Minibinder replacements against a DUF892 family protein

The starting design was an 89-residue helical minibinder that lay with its first and fourth helices against a DUF892 family protein from Pseudomonadota. All structures and binding effects described here were computed, not measured.

Target sequence: MIEPKLDPEVIHTQVDLLAAAIHIDRYVIDAMDRLEEEFAEIHSLTMQTFKQLSRNKHDLNDKVTSSKVVPGEDVKCNLEKITQYNEQMEKVANSPKERLQRLCACCDRSFAFYGNIIKSTDDEATKLAAQGLASDALDRIGILRQALGNECGCDNLDS

Starting binder sequence: MSEEERKEKKEFILDLMIAIVRKDKDEVPNADELLDKLNRYKERLKNDKDVTKKELEDLVKELMEAFPGNKKEKLKVLREYFKKLFKEE

Computed backbone of the complex, before any changes:
């Protein structure tokens, strides 16, 4: 199954970018809610890491609920493909660890997407928004990789 | 790969480092100094002065040293992305 990608070319304005971000963020919030419900079953998710995720989710939810941005048709169609893929992968994934891995992969994809917008956009407002969104995604990836690293211990970049 | 593509990749990495420092400004004691330094490197690229891959790697390392331990993992991710971005050389 080929993983669909967010297409930077459907992003023409800052509004398009923010609409895509809100859609991604709602998926991330829902995924974090499920991980919180399964906390006792996720042995690698320490209380410290759990608190970091919960704070990140709270901040993200505040941004999403205060926003009134509506996506354009091209953005909506692209996001629907991502949603369909995620729903199919939920049927295949049966463990909290697999859900954690998929959430991390989703955040990796969003970071790459925002990075592509930063490189391609001529609009300064869009560029600044994408920079902020990319930084937010990196924070989330950092937290999720700590959780995943605790389970596998595969970090060869330590000094 | 063209010189213009290399310049664009270097500008992108600097822009991303600036965004990271701005986001965590309150948790990084020398954030203003780092932002000034990052902007000077960015100005260097705009004036057709080269910024080497080594200099960019050293900047990422400097950010890792400046950031608190609970924030260092995202900088490790940035470093991995940096390596991938320039690997096509």
């Amino acid at each position: 199954m080929i993983e669909p990608k967010l297409d930077p070319e459907v992003i023409h304005t800052q509004v398009d970018l923010l609409a895509a971000a809100i859609h991604i963020d709602r998926y991330v919030i829902d995924a974090m809610d499920r991980l919180e419900e399964e906390f006792a079953e996720i042995h690698s998710l320490t209380m410290q890491t759990f608190k970091q995720l919960s704070r990140n989710k709270h901040d993200l939810n505040d941004k999403v609920t205060s926003s009134k941005v509506v996506p354009g048709e091209d953005v909506k169609c692209n996001l629907e493909k991502i949603t369909q893929y995620n729903e199919q992968m939920e049927k295949v994934a049966n463990s909290p660890k697999e859900r954690l891995q998929r959430l991390c992969a989703c955040c990796d994809r969003s970071f790459a997407f925002y990075g592509n917008i930063i490189k391609s956009t001529d609009d300064e407002a869009t560029k600044l928004a994408a920079q902020g969104l990319a930084s937010d995604a990196l924070d989330r990836i950092g937290i999720l990789r700590q959780a995943l690293g605790n389970e596998c211990g595969c970090d060869n970049l330590d000094s | 790969m063209s010189e213009e593509e290399r310049k664009e990749k270097k500008e992108f990495i600097l822009d991303l480092m600036i965004a990271i420092v701005r986001k965590d400004k309150d948790e990084v004691p020398n954030a203003d100094e780092l932002l000034d330094k990052l902007n000077r490197y960015k100005e260097r690229l705009k004036n057709d002065k080269d910024v080497t891959k080594k200099e960019l790697e050293d900047l990422v390392k400097e950010l890792m040293e400046a950031f608190p331990g609970n924030k260092k993992e995202k900088l490790k991710v940035l470093r991995e992305y940096f390596k991938k971005l320039f690997k096509e050389e």

On the binder's first helix, Phe12 rested against target Gly115, Ile118 and Lys119, Leu16 touched target Phe111, and Lys23 formed salt bridges with target Asp136 and Asp139. From the fourth helix, Tyr81 also reached Phe111, while Glu73, Lys74 and Val77 covered the target stretch from Leu138 to Gln146. Each mutant was built from and compared with the current lead, initially this design, and all replacements were in the binder.

The first mutant, p.Asn70Glu with p.Tyr81Asp, was predicted to weaken binding greatly. Asn70 had only grazed target Gln52 and Gln146, whereas Tyr81 had lain against target Phe111. The mutant could not be placed reliably on the target. A carboxylate is a poor substitute for an aromatic ring beside phenylalanine, a plausible cause, although neither replacement was tested alone.

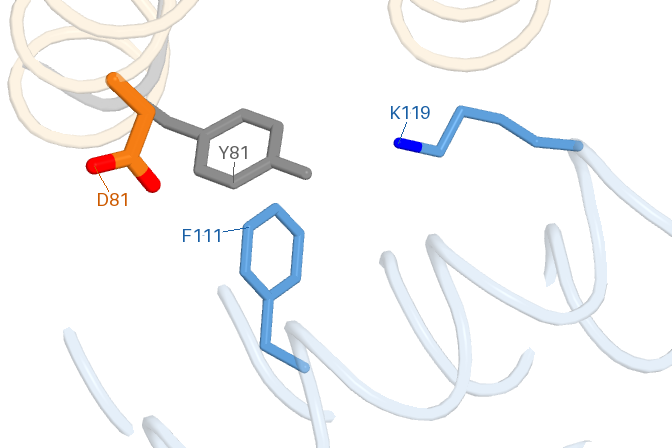
The p.Tyr81Asp replacement, laid onto the earlier design's pose near target Phe111 and Lys119, with the old side chain gray, the new one orange and target residues blue. Throughout, dashed lines are the polar contacts of just the one model drawn; a bond that most other predictions lack is treated as absent in the text.

The pair p.Lys23Ala and p.Lys71Gln underperformed in silico. Lys23 had offered a positive charge to target Asp136 and Asp139; alanine merely brushed target Ser135, and the pose shifted. Position 71 made no steady contact before or after, so the lost salt bridges seemed the likelier explanation.

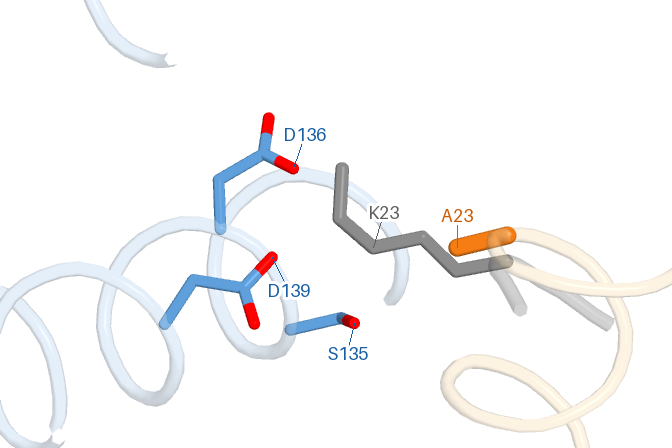
The p.Lys23Ala replacement with target Ser135, Asp136 and Asp139.

Combining p.Leu16Glu with p.Lys76Asn was predicted to weaken binding. Glu16 still touched target Phe111, but put a charge where a hydrocarbon had been, and Asn76 gave up the lysine's salt bridge to target Asp155. The binder moved, and its Lys23 lost the bridge to target Asp136. Either replacement could have been responsible.

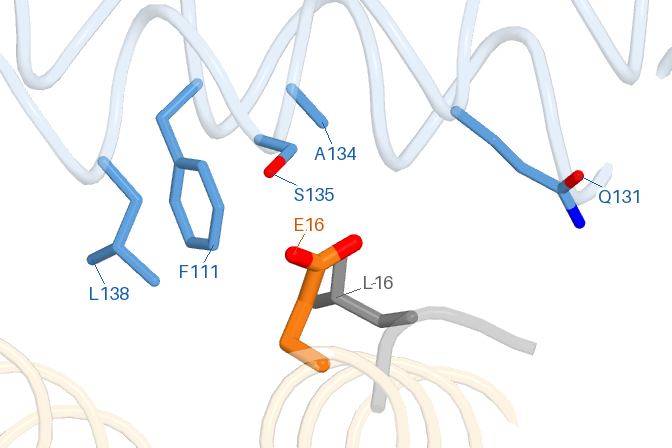
The p.Leu16Glu replacement with target Phe111, Gln131, Ala134, Ser135 and Leu138.

With p.Val77Ala, predicted binding was about unchanged. Valine had contacted target Leu138, Ile141 and Arg145, and alanine kept only Arg145. The extra nonpolar bulk apparently contributed little.

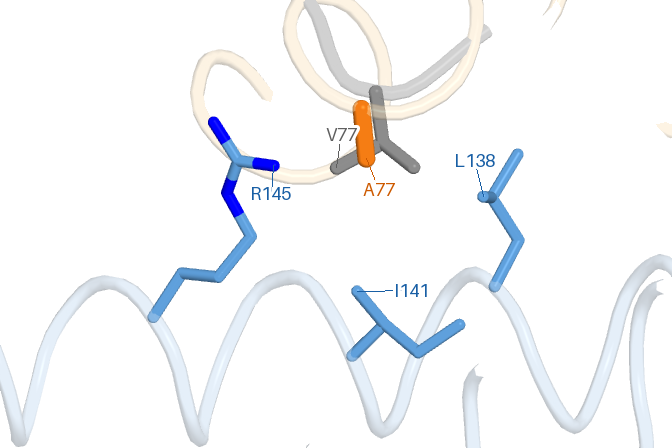
The p.Val77Ala replacement with target Leu138, Ile141 and Arg145.

The single replacement p.Lys74Arg underperformed in silico. Lysine had laid its chain along target Leu138 and Asp139 and paired with the latter's charge. Arginine retained only the Leu138 contact, suggesting that its broad guanidinium group fitted less well despite being positive too.

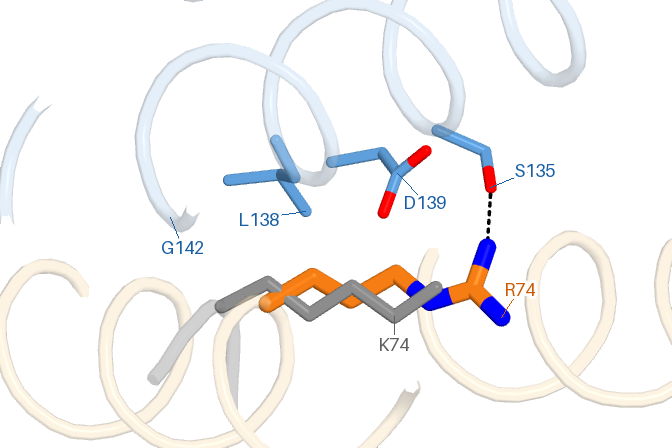
The p.Lys74Arg replacement with target Ser135, Leu138, Asp139 and Gly142.

The p.Glu73Gly mutant performed about as well as the current lead in silico. Glutamate had touched target Gly142, Arg145 and Gln146, but sat near the like charge of target Asp155. Glycine just skimmed Gly142, and in the shifted pose binder Lys23 lost its bridge to target Asp139. Relief of repulsion may have offset the lost contacts.

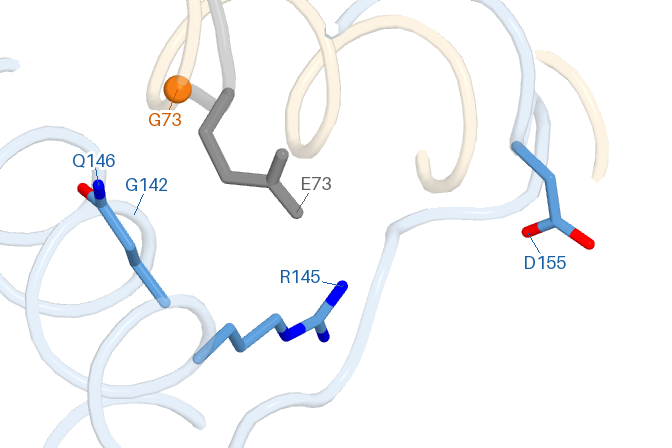
The p.Glu73Gly replacement with target Gly142, Arg145, Gln146 and Asp155.

Together, p.Glu73Asp and p.Lys74Gln made little difference to predicted binding. The pose shifted, and the shorter Asp73 touched only target Gly142, no longer approaching Asp155. Gln74 stayed against target Leu138 and Asp139 without a salt bridge. Fit may have mattered more than charge at position 74, unless the two replacements compensated for each other.

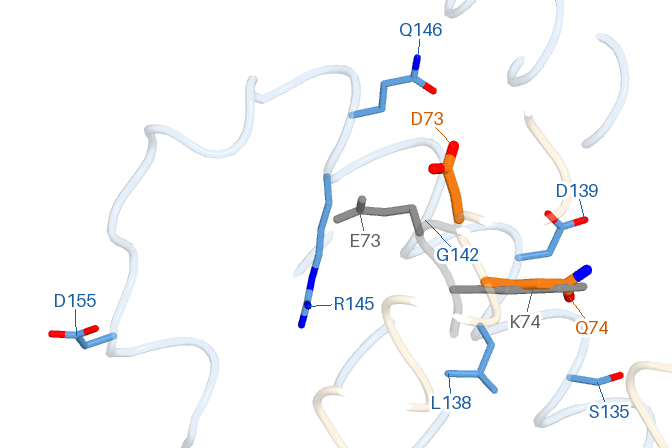
The p.Lys74Gln and p.Glu73Asp replacements with target Ser135, Leu138, Asp139, Gly142, Arg145, Gln146 and Asp155.

Pairing p.Lys74Arg with p.Leu85Val was predicted to weaken binding. This time arginine kept the lysine's contacts with target Leu138 and Asp139, salt bridge included, while Val85 lost a faint contact with target Lys119. Both Arg74 mutants had fallen behind, but a broken bridge could not explain both, and the contacts offered no clear common cause.

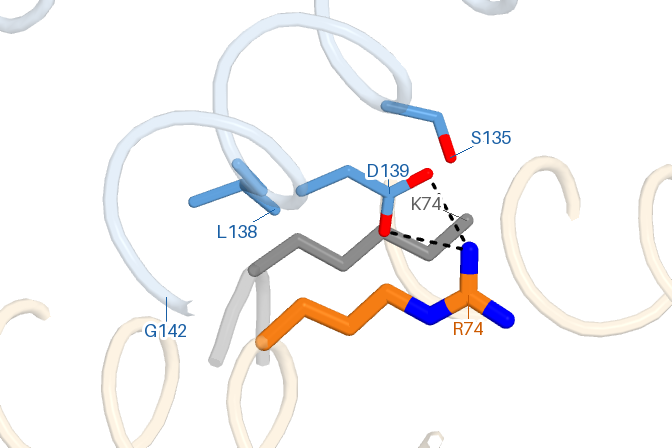
The p.Lys74Arg replacement with target Ser135, Leu138, Asp139 and Gly142.

The mutant carrying p.Ile20Val and p.Val77Ala outperformed the starting design in silico and became the current lead. Val20, like isoleucine, lay at the edge of contact with target Ser135 and Leu138, and Ala77 again kept only target Arg145. Since Ala77 alone had been neutral, the gain probably came from Val20 or the combination, though no new contact accounted for it.

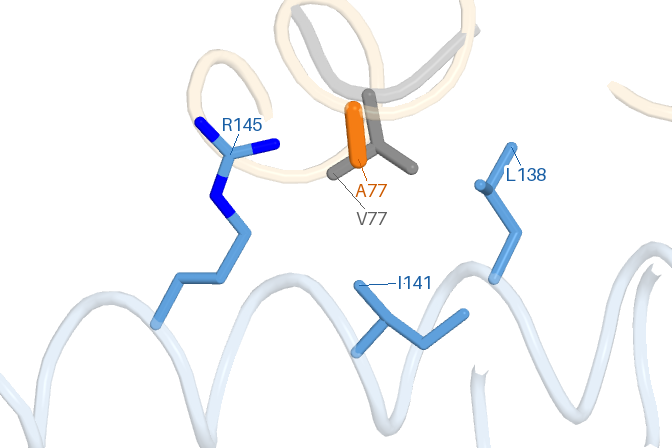
The p.Val77Ala replacement with target Leu138, Ile141 and Arg145.

On this background, p.Glu73Gly was predicted to strengthen binding and was carried forward. Glu73 had by now been touching only target Gly142 while remaining near Asp155, so glycine, which scarcely reached Gly142, may have removed the repulsion at less cost than before. The binder resettled: its Leu16 reached target Leu138, and its Lys71 took over the salt bridge to target Asp139 from Lys23 and Lys74. Binder Asp24 also moved away from that acid.

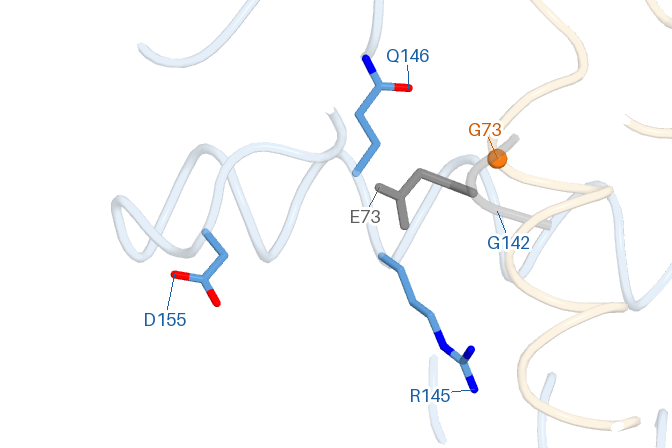
The p.Glu73Gly replacement with target Gly142, Arg145, Gln146 and Asp155.

Introducing p.Phe12Leu and p.Ala19Gly gave a mutant that outperformed the current lead in silico and took its place. Leucine preserved the phenylalanine's contacts with target Gly115, Ile118 and Lys119. Ala19 had pressed against target Gln131, whereas glycine lightly touched Gln131 and Ser135. Binder Asp15 gained contact with target Ile118 and a backbone hydrogen bond to Gln131, and Val20 settled against Ser135, although Leu16 left Leu138. The smaller residues may have let the first helix sit closer, but their contributions were not separated.

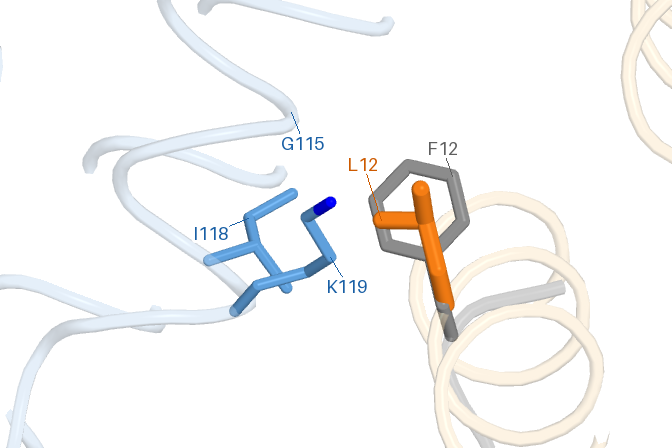
The p.Phe12Leu replacement with target Gly115, Ile118 and Lys119.

A large loss of binding was predicted for p.Leu78Asn. Leu78 had made a hydrophobic contact with target Leu138, and with asparagine no dependable binding arrangement emerged. A polar amide probably suited this nonpolar spot poorly, and might also have disturbed the binder's own packing.

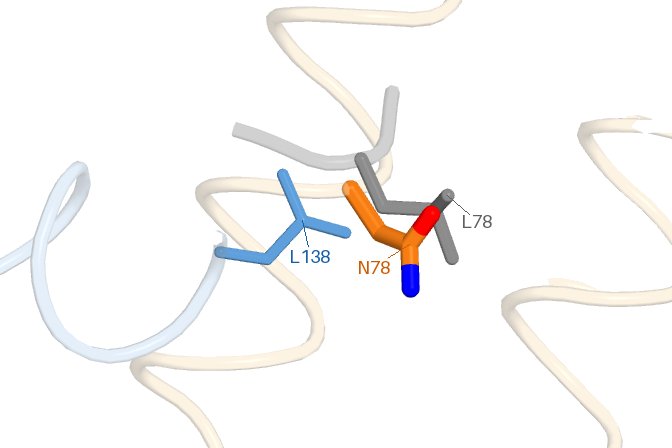
The p.Leu78Asn replacement with target Leu138.

Next, p.Gly19Val with p.Lys71Leu underperformed in silico. Valine bore against target Gln131 where glycine had left room, and Leu71 lost the bridge to target Asp139, which returned to binder Lys23 and Lys74. The pose shifted, undoing the recent gains at binder Asp15 and Val20. This was consistent with crowding at position 19, though the loss of Lys71 could also have contributed.

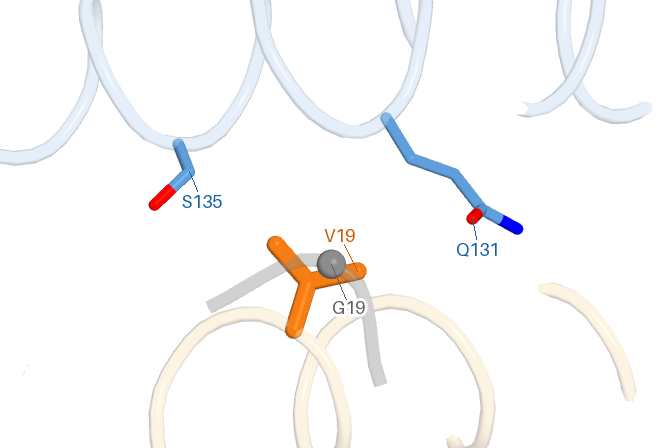
The p.Gly19Val replacement with target Gln131 and Ser135.

Predicted binding held about level with p.Val60Ile and p.Glu65Lys, which were not kept. Both positions lay on the third helix without steady target contact before or after, which probably explained why even a charge reversal was tolerated.

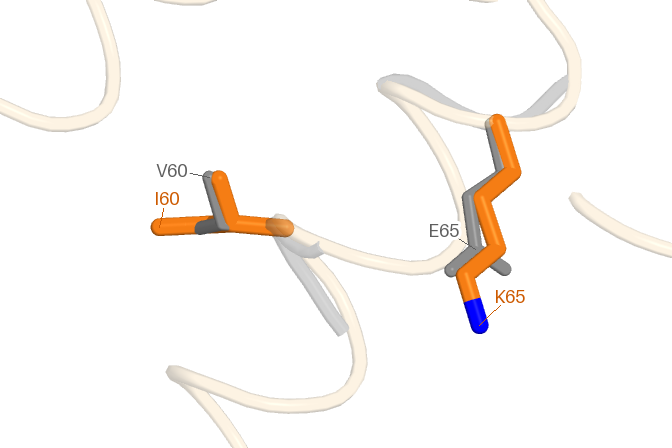
The p.Glu65Lys and p.Val60Ile replacements, with no target residue close enough to be drawn.

The p.Leu75Met and p.Tyr81Phe mutant roughly matched the current lead in silico and was not adopted. Neither residue at position 75 engaged the target steadily. Phe81 lay against target Phe111 as tyrosine had, suggesting that the hydroxyl was dispensable.

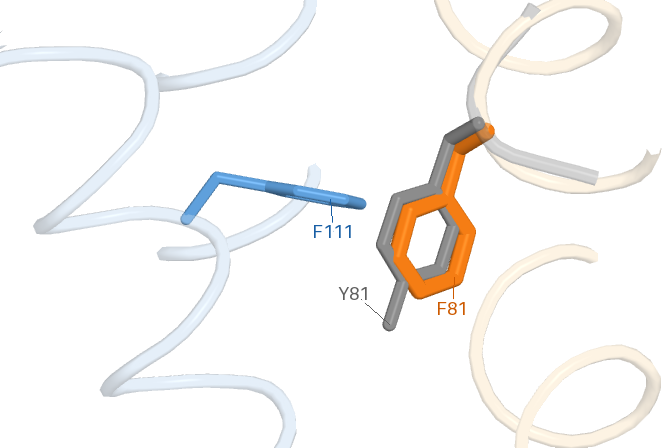
The p.Tyr81Phe replacement with target Phe111.

The best design overall carried p.Phe12Leu, p.Ala19Gly, p.Ile20Val, p.Glu73Gly and p.Val77Ala. It far outperformed the starting design in silico, and its interface was predicted with confidence.

Final binder sequence: MSEEERKEKKELILDLMIGVVRKDKDEVPNADELLDKLNRYKERLKNDKDVTKKELEDLVKELMEAFPGNKKGKLKALREYFKKLFKEE

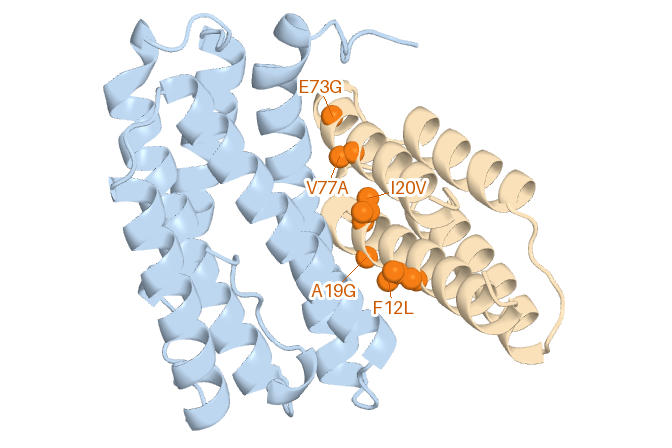
The whole final complex, with the target pale blue, the binder pale orange and side chains that differ from the start shown as orange spheres.

The predictions favored a binder that covered the target's nonpolar spots: Leu78 against target Leu138, Leu16 and an aromatic residue at 81 against target Phe111, and Leu12 against target Ile118 and its neighbors. The target's acids were met by binder lysines, Lys23 at Asp136 and Lys71 at Asp139, while Lys74 lay along target Leu138 and hydrogen-bonded to Ser135. Binder Asp15 engaged target Lys127 and Gln131. Every retained replacement reduced side-chain size, with Gly19 and Val20 facing the target around Gln131 and Ser135, Gly73 facing Gly142, and alanine sufficing at 77.

The predictions argued most directly against asparagine at binder position 78 and arginine at 74, and, in the later pose, against glutamate at 73 near target Asp155. On the less certain evidence of paired replacements, they also disfavored acids at 16 or 81, bulk at 19, and removal of the lysines facing the target's acidic patch.